Biochemist: The target is a Streptomyces NUDIX hydrolase: MTSDQGHPVPVPPHEYVLTLPHLTAYACLYVRDEDDHPVQLRSVYGIRPWQFPGGNQDAGEDPFQTARREAIEETGLTHWSPSPALLLVHYLHPEGQWPMPKVGFVFDGGQLAREQLAQIRLDPDEHSEWAAHPWDVWEQRMSRRGFARMKAVEDARRGAGPRLLVTGHATPA

The starting minibinder is: NLEDIPYTPKDVEAEVEKMKKQVEELKEEGAEEKAIKRAEKTAEELAESKGNHDLVQYLLFKHDMLTSEDGYIFR

A model of the two together, with the target as the first chain:
């Protein structure tokens, strides 16, 4: 739209941002038990839906706030670091019925003692169980891509430094 | 808005049959009882939707999560 003098009509910021591509963000914590076995939550959605404590960003949050809020909600534990080390940024192209990309942040949630794990309280409408298992058990139980992501997260923790993981494929224009 | 056109009864029937088949696959693969019941309920809700566009879209999305390999664990 232009004025009668041919100049572009200014577009307010709130209208301009609607013209840009959109994505959603998530954040989560990579947690391990005392034996350094990964801890996962089983979502009630999917066939092998093991996931880190975490979830989608709420309005106004940075990824630290999202990871901490979701970990508290999903485990009932409250001790989480306010600024944990970043292990992985995950860019997920759209898939299935999910209509836009995701960008995720996986932080180091540290180790939990057996007594802390025993205090986990799940919302059964969201998660059916939690578990800590050795890596060979997780390879059998998790989806292939879920296990591959967890392995990339562990590689980063062992000193490879933070990584960017891209999954899925861009939809052709 | 063409994107909001209600689904025809025939299209709804086809989607309900797809959902029922996917539920049977969940049972054969040993999915959790809660997931199976939710997927069955979703198929019932779709059959009752009367083709309402937003409701059908939501139910397809929910069923896709319930029957997917990892439930979109990266949400």
């Amino acid at each position: 739209m232009t004025s009668d003098q041919g100049h572009p009509v200014p577009v307010p910021p709130h209208e301009y941002v609607l013209t840009l591509p959109h994505l959603t963000a998530y954040a989560c914590l990579y947690v391990r038990d005392e034996d350094d076995h990964p801890v996962q939550l089983r979502s009630v959605y999917g066939i092998r839906p093991w996931q880190f404590p975490g979830g989608n960003q709420d309005a106004g949050e940075d990824p630290f706030q999202t990871a901490r809020r979701e970990a508290i909600e999903e485990t009932g534990l409250t001790h989480w670091s306010p600024s944990p080390a970043l292990l992985l940024v995950h860019y997920l192209h759209p898939e299935g019925q999910w209509p836009m990309p995701k960008v995720g942040f996986v932080f180091d949630g540290g180790q939990l003692a057996r007594e802390q794990l025993a205090q986990i309280r799940l919302d059964p409408d969201e998660h059916s169980e939690w578990a800590a298992h050795p890596w060979d058990v997780w390879e059998q139980r998790m989806s292939r891509r879920g296990f591959a992501r967890m392995k990339a997260v562990e590689d980063a923790r062992r000193g490879a430094g933070p990584r960017l993981l891209v999954t899925g494929h861009a939809t052709p224009a | 808005n063409l994107e909001d056109i209600p689904y025809t009864p025939k299209d709804v029937e086809a989607e309900v049959e797809k959902m029922k088949k996917q539920v049977e696959e969940l049972k054969e693969e040993g999915a959790e009882e809660k997931a199976i019941k939710r997927a069955e309920k979703t198929a019932e809700e779709l059959a009752e939707s009367k083709g309402n566009h937003d409701l059908v879209q939501y139910l397809l999305f929910k069923h896709d999560m319930l029957t997917s390999e990892d439930g979109y664990i990266f949400r």

Structural biologist: All structures and binding effects here are model predictions, so experiments might show something different.

Biochemist: Take the binder's serine 68 to tyrosine with phenylalanine 74 to isoleucine. Ser68 shares a backbone hydrogen bond with target Ile47, and Phe74 lies against target Tyr26, His90, Leu92, Arg145 and Arg149. Is this variant at least as good as the start?

Structural biologist: No, it is predicted to fall far short. No reliable binding arrangement emerges, so neither replacement can be singled out. The start remains the working design.

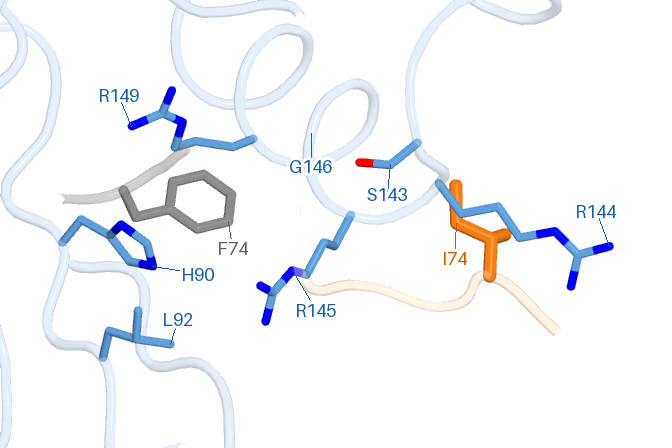
Phenylalanine 74 to isoleucine, overlaid on the earlier pose, with the old side chain gray, the new orange, and target residues including His90, Leu92 and Arg149 blue. These views use one predicted model apiece and draw its polar contacts as dashes; the text counts only contacts that most of the models share.

Biochemist: Binder Tyr72 touches target Glu95 and makes hydrogen bonds with Gln97 and Lys102. True or false: tyrosine 72 to leucine costs binding.

Structural biologist: False; predicted binding improves, and this becomes the working design. Leu72 rests against target Arg145. Binder Ile73 gains target Leu92 and Glu95, while binder Phe74 leaves Tyr26 and His90. The smaller side chain may let the tail settle differently.

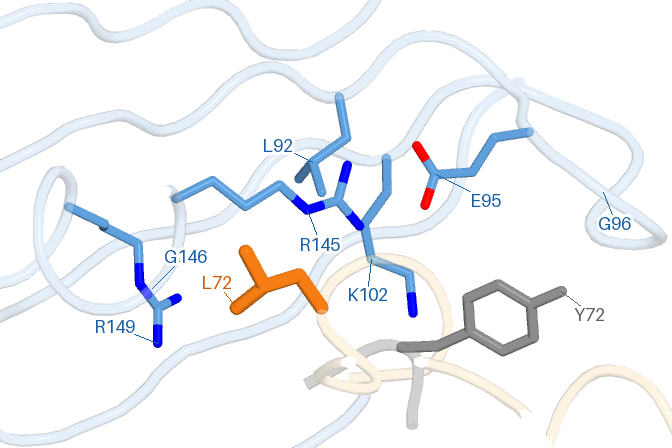
Tyrosine 72 to leucine, near target Glu95, Lys102 and Arg145.

Biochemist: Binder Leu26 touches target Ile47, while binder Arg75 contacts target Tyr26, Gln51 and Asn56 and forms a salt bridge with target Glu74. How would you characterise leucine 26 to isoleucine with arginine 75 to glutamine?

Structural biologist: Favourable: modelled binding improves, and both are kept. Ile26 still meets Ile47. Gln75 lies against Gln51 and makes hydrogen bonds with the target's Phe52 backbone, Lys102 and Arg149. These may offset the lost salt bridge, but this variant cannot divide the credit.

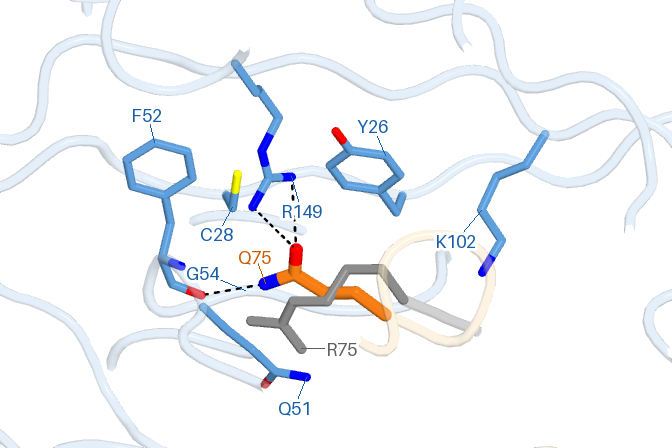
Arginine 75 to glutamine, near target Gln51, Phe52 and Arg149.

Biochemist: Binder Glu32 pairs with target Arg42, and binder Ile73 sits against target Leu92, Glu95 and Trp98. After glutamate 32 to tyrosine with isoleucine 73 to arginine, does binding go down?

Structural biologist: Yes, predicted binding drops sharply, with no dependable pose. Removing a salt bridge while putting charge against a largely hydrophobic patch could explain it.

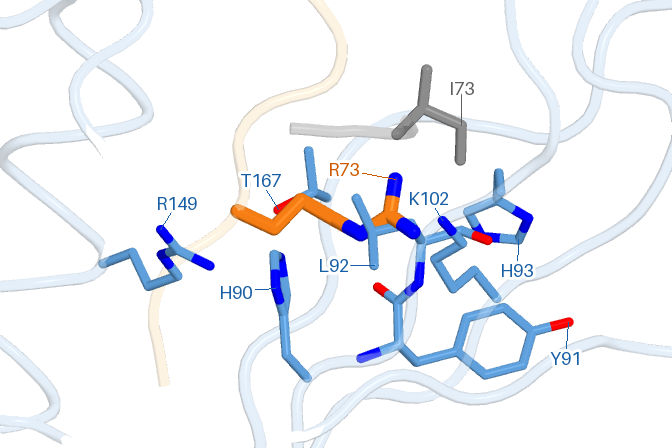
Isoleucine 73 to arginine, overlaid on the earlier pose near target Leu92 and Lys102.

Biochemist: In the binder's third helix, Met65 and Leu66 both touch target Tyr45. Does methionine 65 to tryptophan with leucine 66 to glutamate at least match the working design?

Structural biologist: No, it is computed to be far weaker, and its placement is uncertain. Extra bulk or charge may spoil the fit around that aromatic ring.

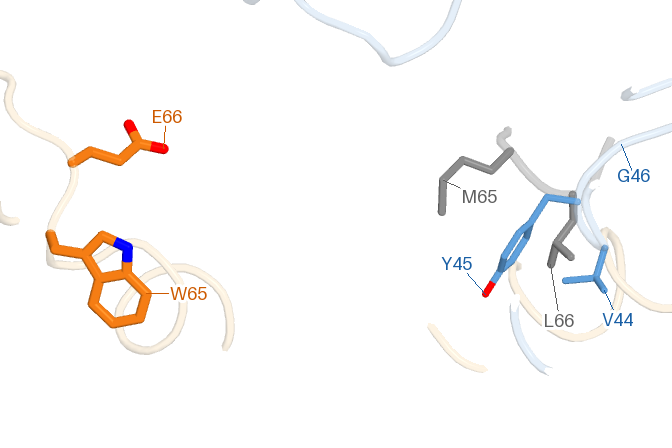
Methionine 65 to tryptophan and leucine 66 to glutamate, overlaid on the earlier pose near target Tyr45.

Biochemist: Leu60, in the same helix, contacts target Gln97. True or false: leucine 60 to lysine costs binding.

Structural biologist: True, the predicted loss is large. Lys60 still reaches Gln97, but binder Ile26 loses target Ile47. Leucine may help hold the helices in their binding arrangement.

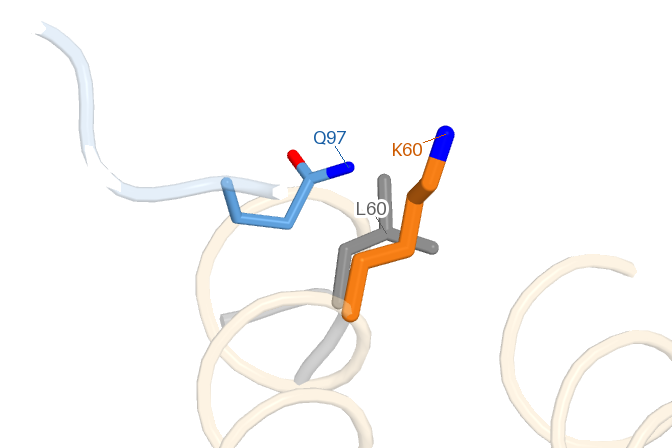
Leucine 60 to lysine, beside target Gln97.

Biochemist: Binder Met19, in the first helix, has no steady target contact, and Phe74 now touches target Trp98. What is the effect of methionine 19 to alanine with phenylalanine 74 to tyrosine?

Structural biologist: Strongly unfavourable in the prediction, with no trustworthy complex. Alanine might weaken the fold, or the added hydroxyl might fit poorly.

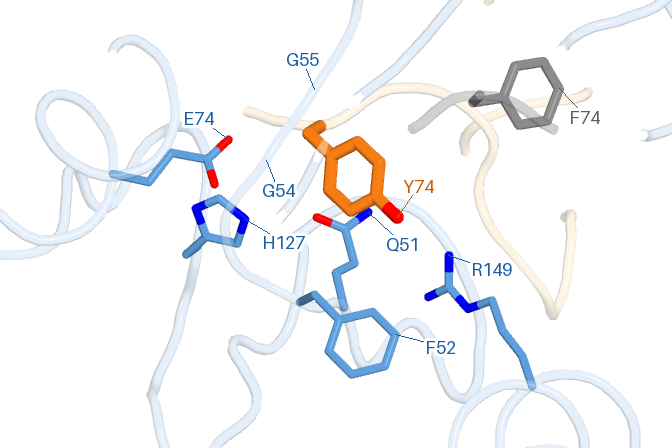
Phenylalanine 74 to tyrosine, overlaid on the earlier pose near target Gln51, Phe52 and Arg149.

Biochemist: Binder Phe74 contacts target Trp98, and Gln75 bonds with target Phe52, Lys102 and Arg149. Does binding fall after phenylalanine 74 to glutamine with glutamine 75 to leucine?

Structural biologist: Yes, modelled binding falls steeply. Gln74 only grazes target Asn56 and Lys102, Leu75 lies against target Tyr26, and binder Ile73 loses Leu92. The tail seems to prefer its hydrophobic and polar residues in the previous order.

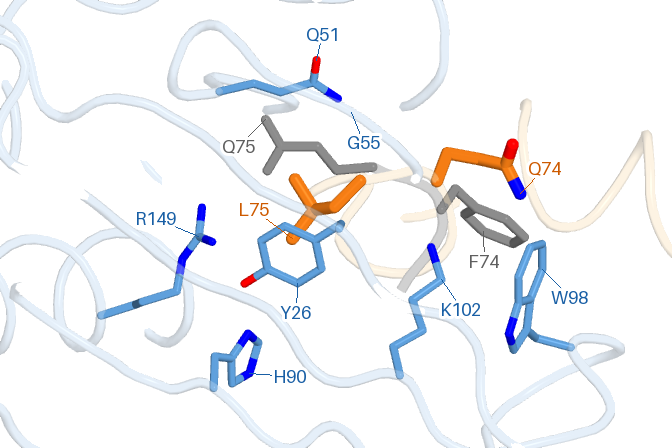
Phenylalanine 74 to glutamine and glutamine 75 to leucine, near target Tyr26, Trp98 and Lys102.

Biochemist: In the binder's loops, Ala31 touches target Ile47 and Leu72 touches target Arg145. Does alanine 31 to phenylalanine with leucine 72 to tyrosine hold up against the working design?

Structural biologist: No, it is predicted to fall far short and cannot be placed reliably. Phenylalanine may crowd Ile47, and tyrosine undoes an earlier gain.

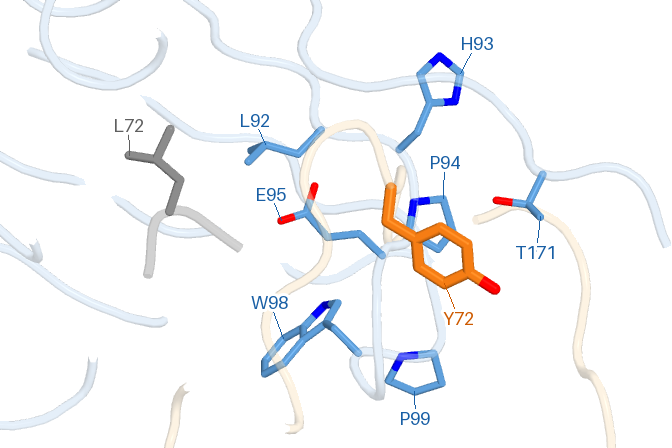
Leucine 72 to tyrosine, overlaid on the earlier pose near target Leu92, Glu95 and Trp98.

Biochemist: Ala35, in the binder's second helix, just brushes target Val44 and Gly46. True or false: alanine 35 to valine costs binding.

Structural biologist: False; it gains predicted binding and joins the working design. Valine's own contact stays light, but binder Arg38 gains a hydrogen bond to the target's Val44 backbone, and binder Glu69 a salt bridge with target Arg48. The benefit may be indirect, through a small shift in seating.

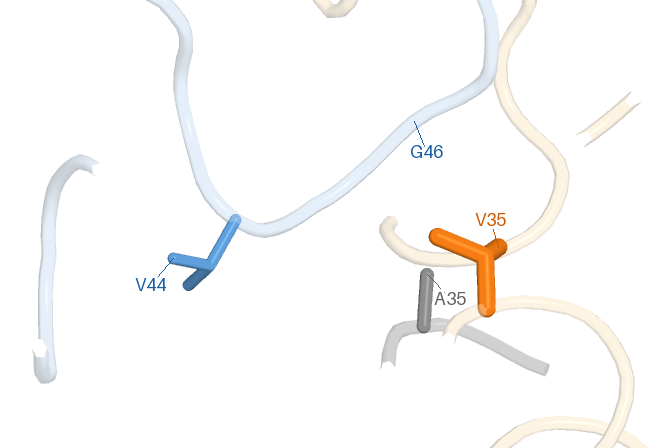
Alanine 35 to valine, near target Val44 and Gly46.

Biochemist: Binder Asp64, in the third helix, contacts target Gly96 and Gln97, and Leu72 meets target Arg145. How would you characterise aspartate 64 to glutamine with leucine 72 to tyrosine?

Structural biologist: Unfavourable: computed binding suffers greatly. Gln64 keeps the same contacts, while Tyr72 adds target Gly146, Arg149 and a hydrogen bond to the Trp50 backbone. However, binder Glu29 and Ala31 lose target Ile47. The ring may displace the binder, though Gln64 could share the blame.

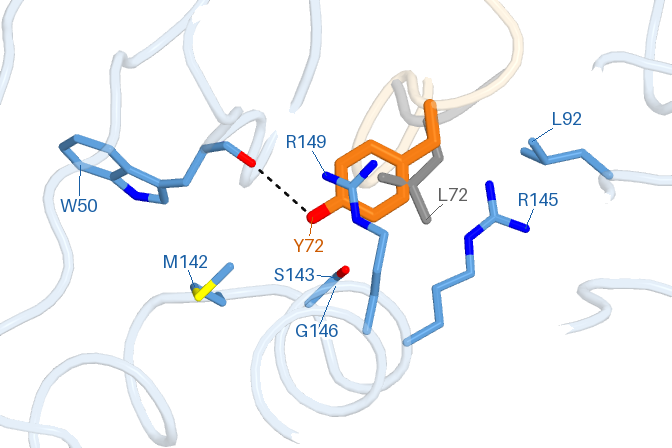
Leucine 72 to tyrosine, near target Trp50, Arg145 and Arg149.

Biochemist: Binder Glu32 forms a salt bridge with target Arg42 but lies near target Glu129. After glutamate 32 to glutamine, does binding go down?

Structural biologist: No, it stays about level in the prediction, and the working design keeps glutamate. Gln32 still touches Arg42. Losing an attraction and a repulsion together may roughly cancel.

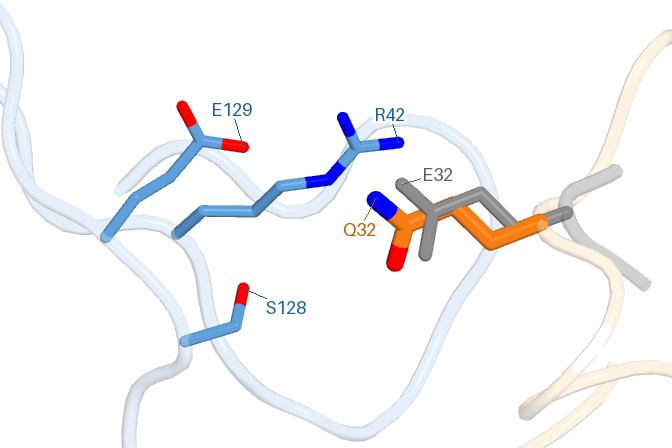
Glutamate 32 to glutamine, near target Arg42, Ser128 and Glu129.

Biochemist: Binder Ile26 touches target Ile47, and Ile73 meets target Leu92, Glu95 and Trp98. Is isoleucine 26 to leucine with isoleucine 73 to methionine at least as good as the working design?

Structural biologist: No, it is expected to bind less well. Met73 extends its packing to target Pro94, Pro101 and Lys102, but binder Glu29 and Ala31 lose Ile47, and binder Arg38 loses its packing against Tyr45. Broader contact at the tail apparently does not compensate.

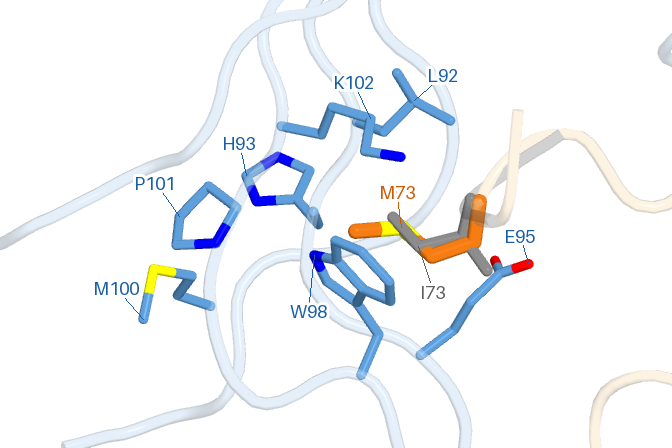
Isoleucine 73 to methionine, near target Leu92, Trp98 and Pro101.

Biochemist: Binder Leu66 rests on target Tyr45, and Gln75 contacts target Gln51, Phe52 and Lys102. True or false: leucine 66 to phenylalanine with glutamine 75 to valine costs binding.

Structural biologist: True, much predicted binding is lost. Phe66 retains Tyr45, but binder Arg38 no longer packs there, and Val75 only skims its neighbours. Valine's side chain cannot hydrogen-bond to the Phe52 backbone, which may contribute.

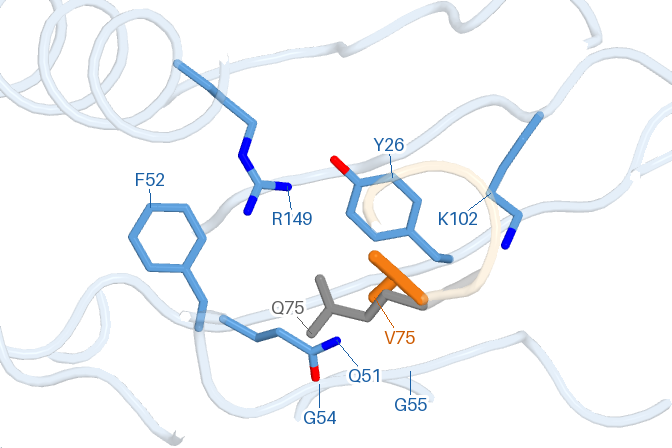
Glutamine 75 to valine, near target Gln51, Phe52 and Lys102.

Biochemist: Lys37, in the binder's second helix, has no lasting target contact. What is the effect of lysine 37 to glutamate?

Structural biologist: Neutral: modelled binding is about the same, and lysine stays. Binder Ala31 loses target Ile47, but Glu37 remains clear of the target, probably explaining why charge reversal is tolerated.

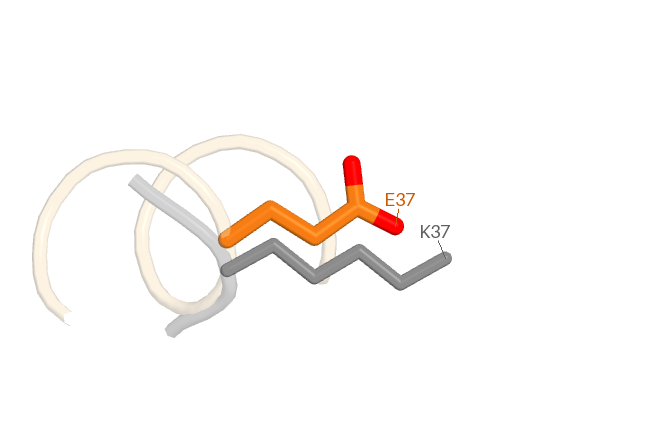
Lysine 37 to glutamate, with no target residue close enough to draw.

Biochemist: Binder Ile26 sits against target Ile47. Does binding fall with isoleucine 26 to leucine alone?

Structural biologist: Yes, predicted binding goes down. Leu26 still touches Ile47, but binder Glu29 and Ala31 again lose it. Isoleucine's branching near the backbone may seat that whole stretch better. This replacement could also account for the loss when it is paired with Met73.

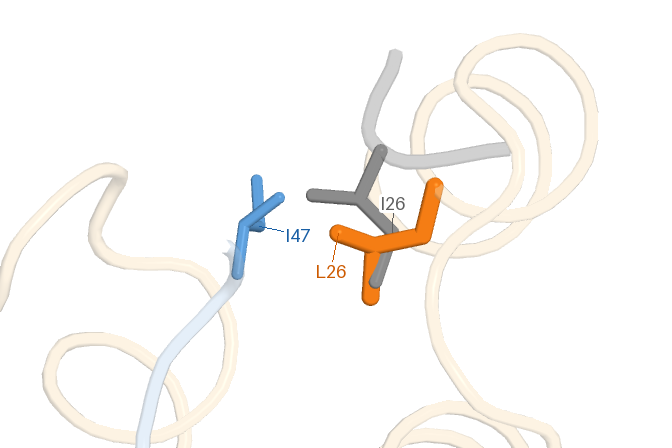
Isoleucine 26 to leucine, beside target Ile47.

Biochemist: Binder Leu60 contacts target Gln97. Does leucine 60 to proline at least equal the working design?

Structural biologist: No, it is predicted to be far worse, with no convincing pose. Proline lacks the backbone hydrogen that a helix uses for bonding. As with lysine, leucine's structural support may be lost.

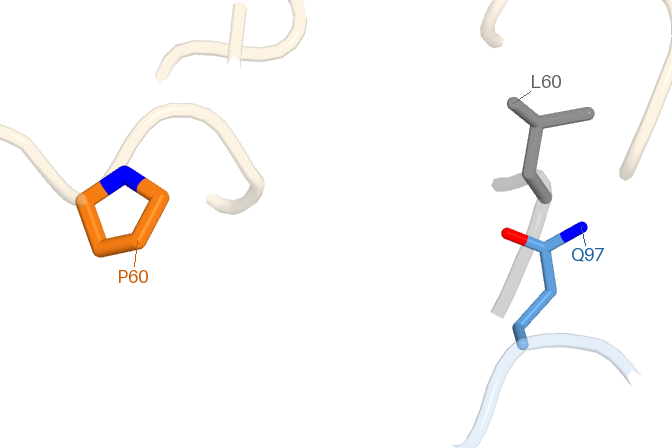
Leucine 60 to proline, overlaid on the earlier pose beside target Gln97.

Biochemist: Asp70, in the binder's tail, hydrogen-bonds to target Ser143 and forms a salt bridge with Arg145. True or false: aspartate 70 to serine costs binding.

Structural biologist: True, computed binding weakens. Ser70 makes only glancing contacts, and binder Glu29 and Glu69 lose their hold on target Ile47. The negative charge probably anchors this loop.

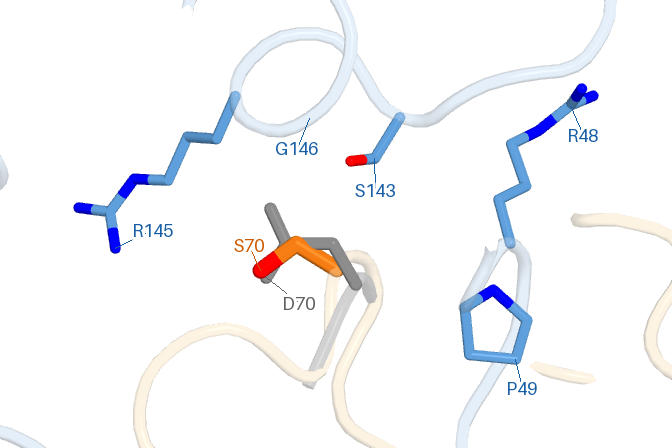
Aspartate 70 to serine, near target Arg48, Ser143 and Arg145.

Biochemist: Which design comes out best overall?

Structural biologist: The one carrying leucine 26 to isoleucine, alanine 35 to valine, tyrosine 72 to leucine and arginine 75 to glutamine. It is predicted to bind far better than the start, with a confidently modelled interface: NLEDIPYTPKDVEAEVEKMKKQVEEIKEEGAEEKVIKRAEKTAEELAESKGNHDLVQYLLFKHDMLTSEDGLIFQ

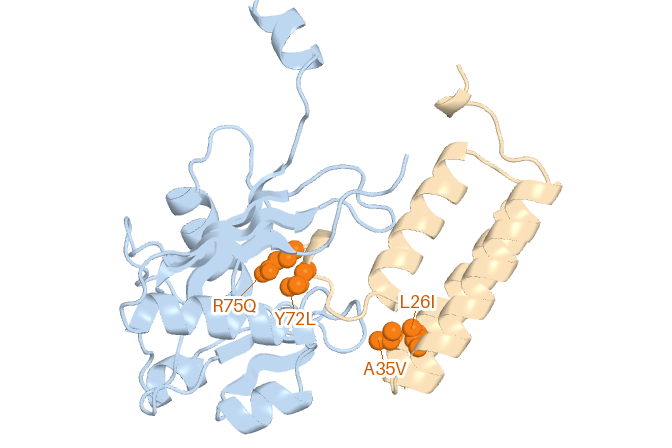
The final complex, with the target pale blue, the binder pale orange and side chains that differ from the start as orange spheres.

Biochemist: What does this target want from a binder?

Structural biologist: The predictions favour a close fit around the target loop from Val44 to Arg48. Binder Ile26, Glu29 and Ala31 gather around Ile47, with isoleucine preferred to leucine at 26. Binder Arg38, Met65 and Leu66 meet Tyr45, and valine beats alanine at 35. Binder Leu60, Phe61 and Asp64 cover target Gln97, and position 60 appears to need a hydrophobic residue that suits a helix.

In the tail, they favour an acid at 70 and leucine at 72 against target Arg145. Hydrophobic residues at 73 and 74 near target Trp98, and a hydrogen-bonding glutamine at 75, also look useful, though that evidence comes from paired replacements. Position 32 tolerates glutamine, and 37 tolerates glutamate.

The predictions argue against lysine or proline at 60, serine at 70 and tyrosine at 72. Less certainly, they discourage extra bulk or charge beside target Tyr45 and Ile47, and arginine at binder position 73.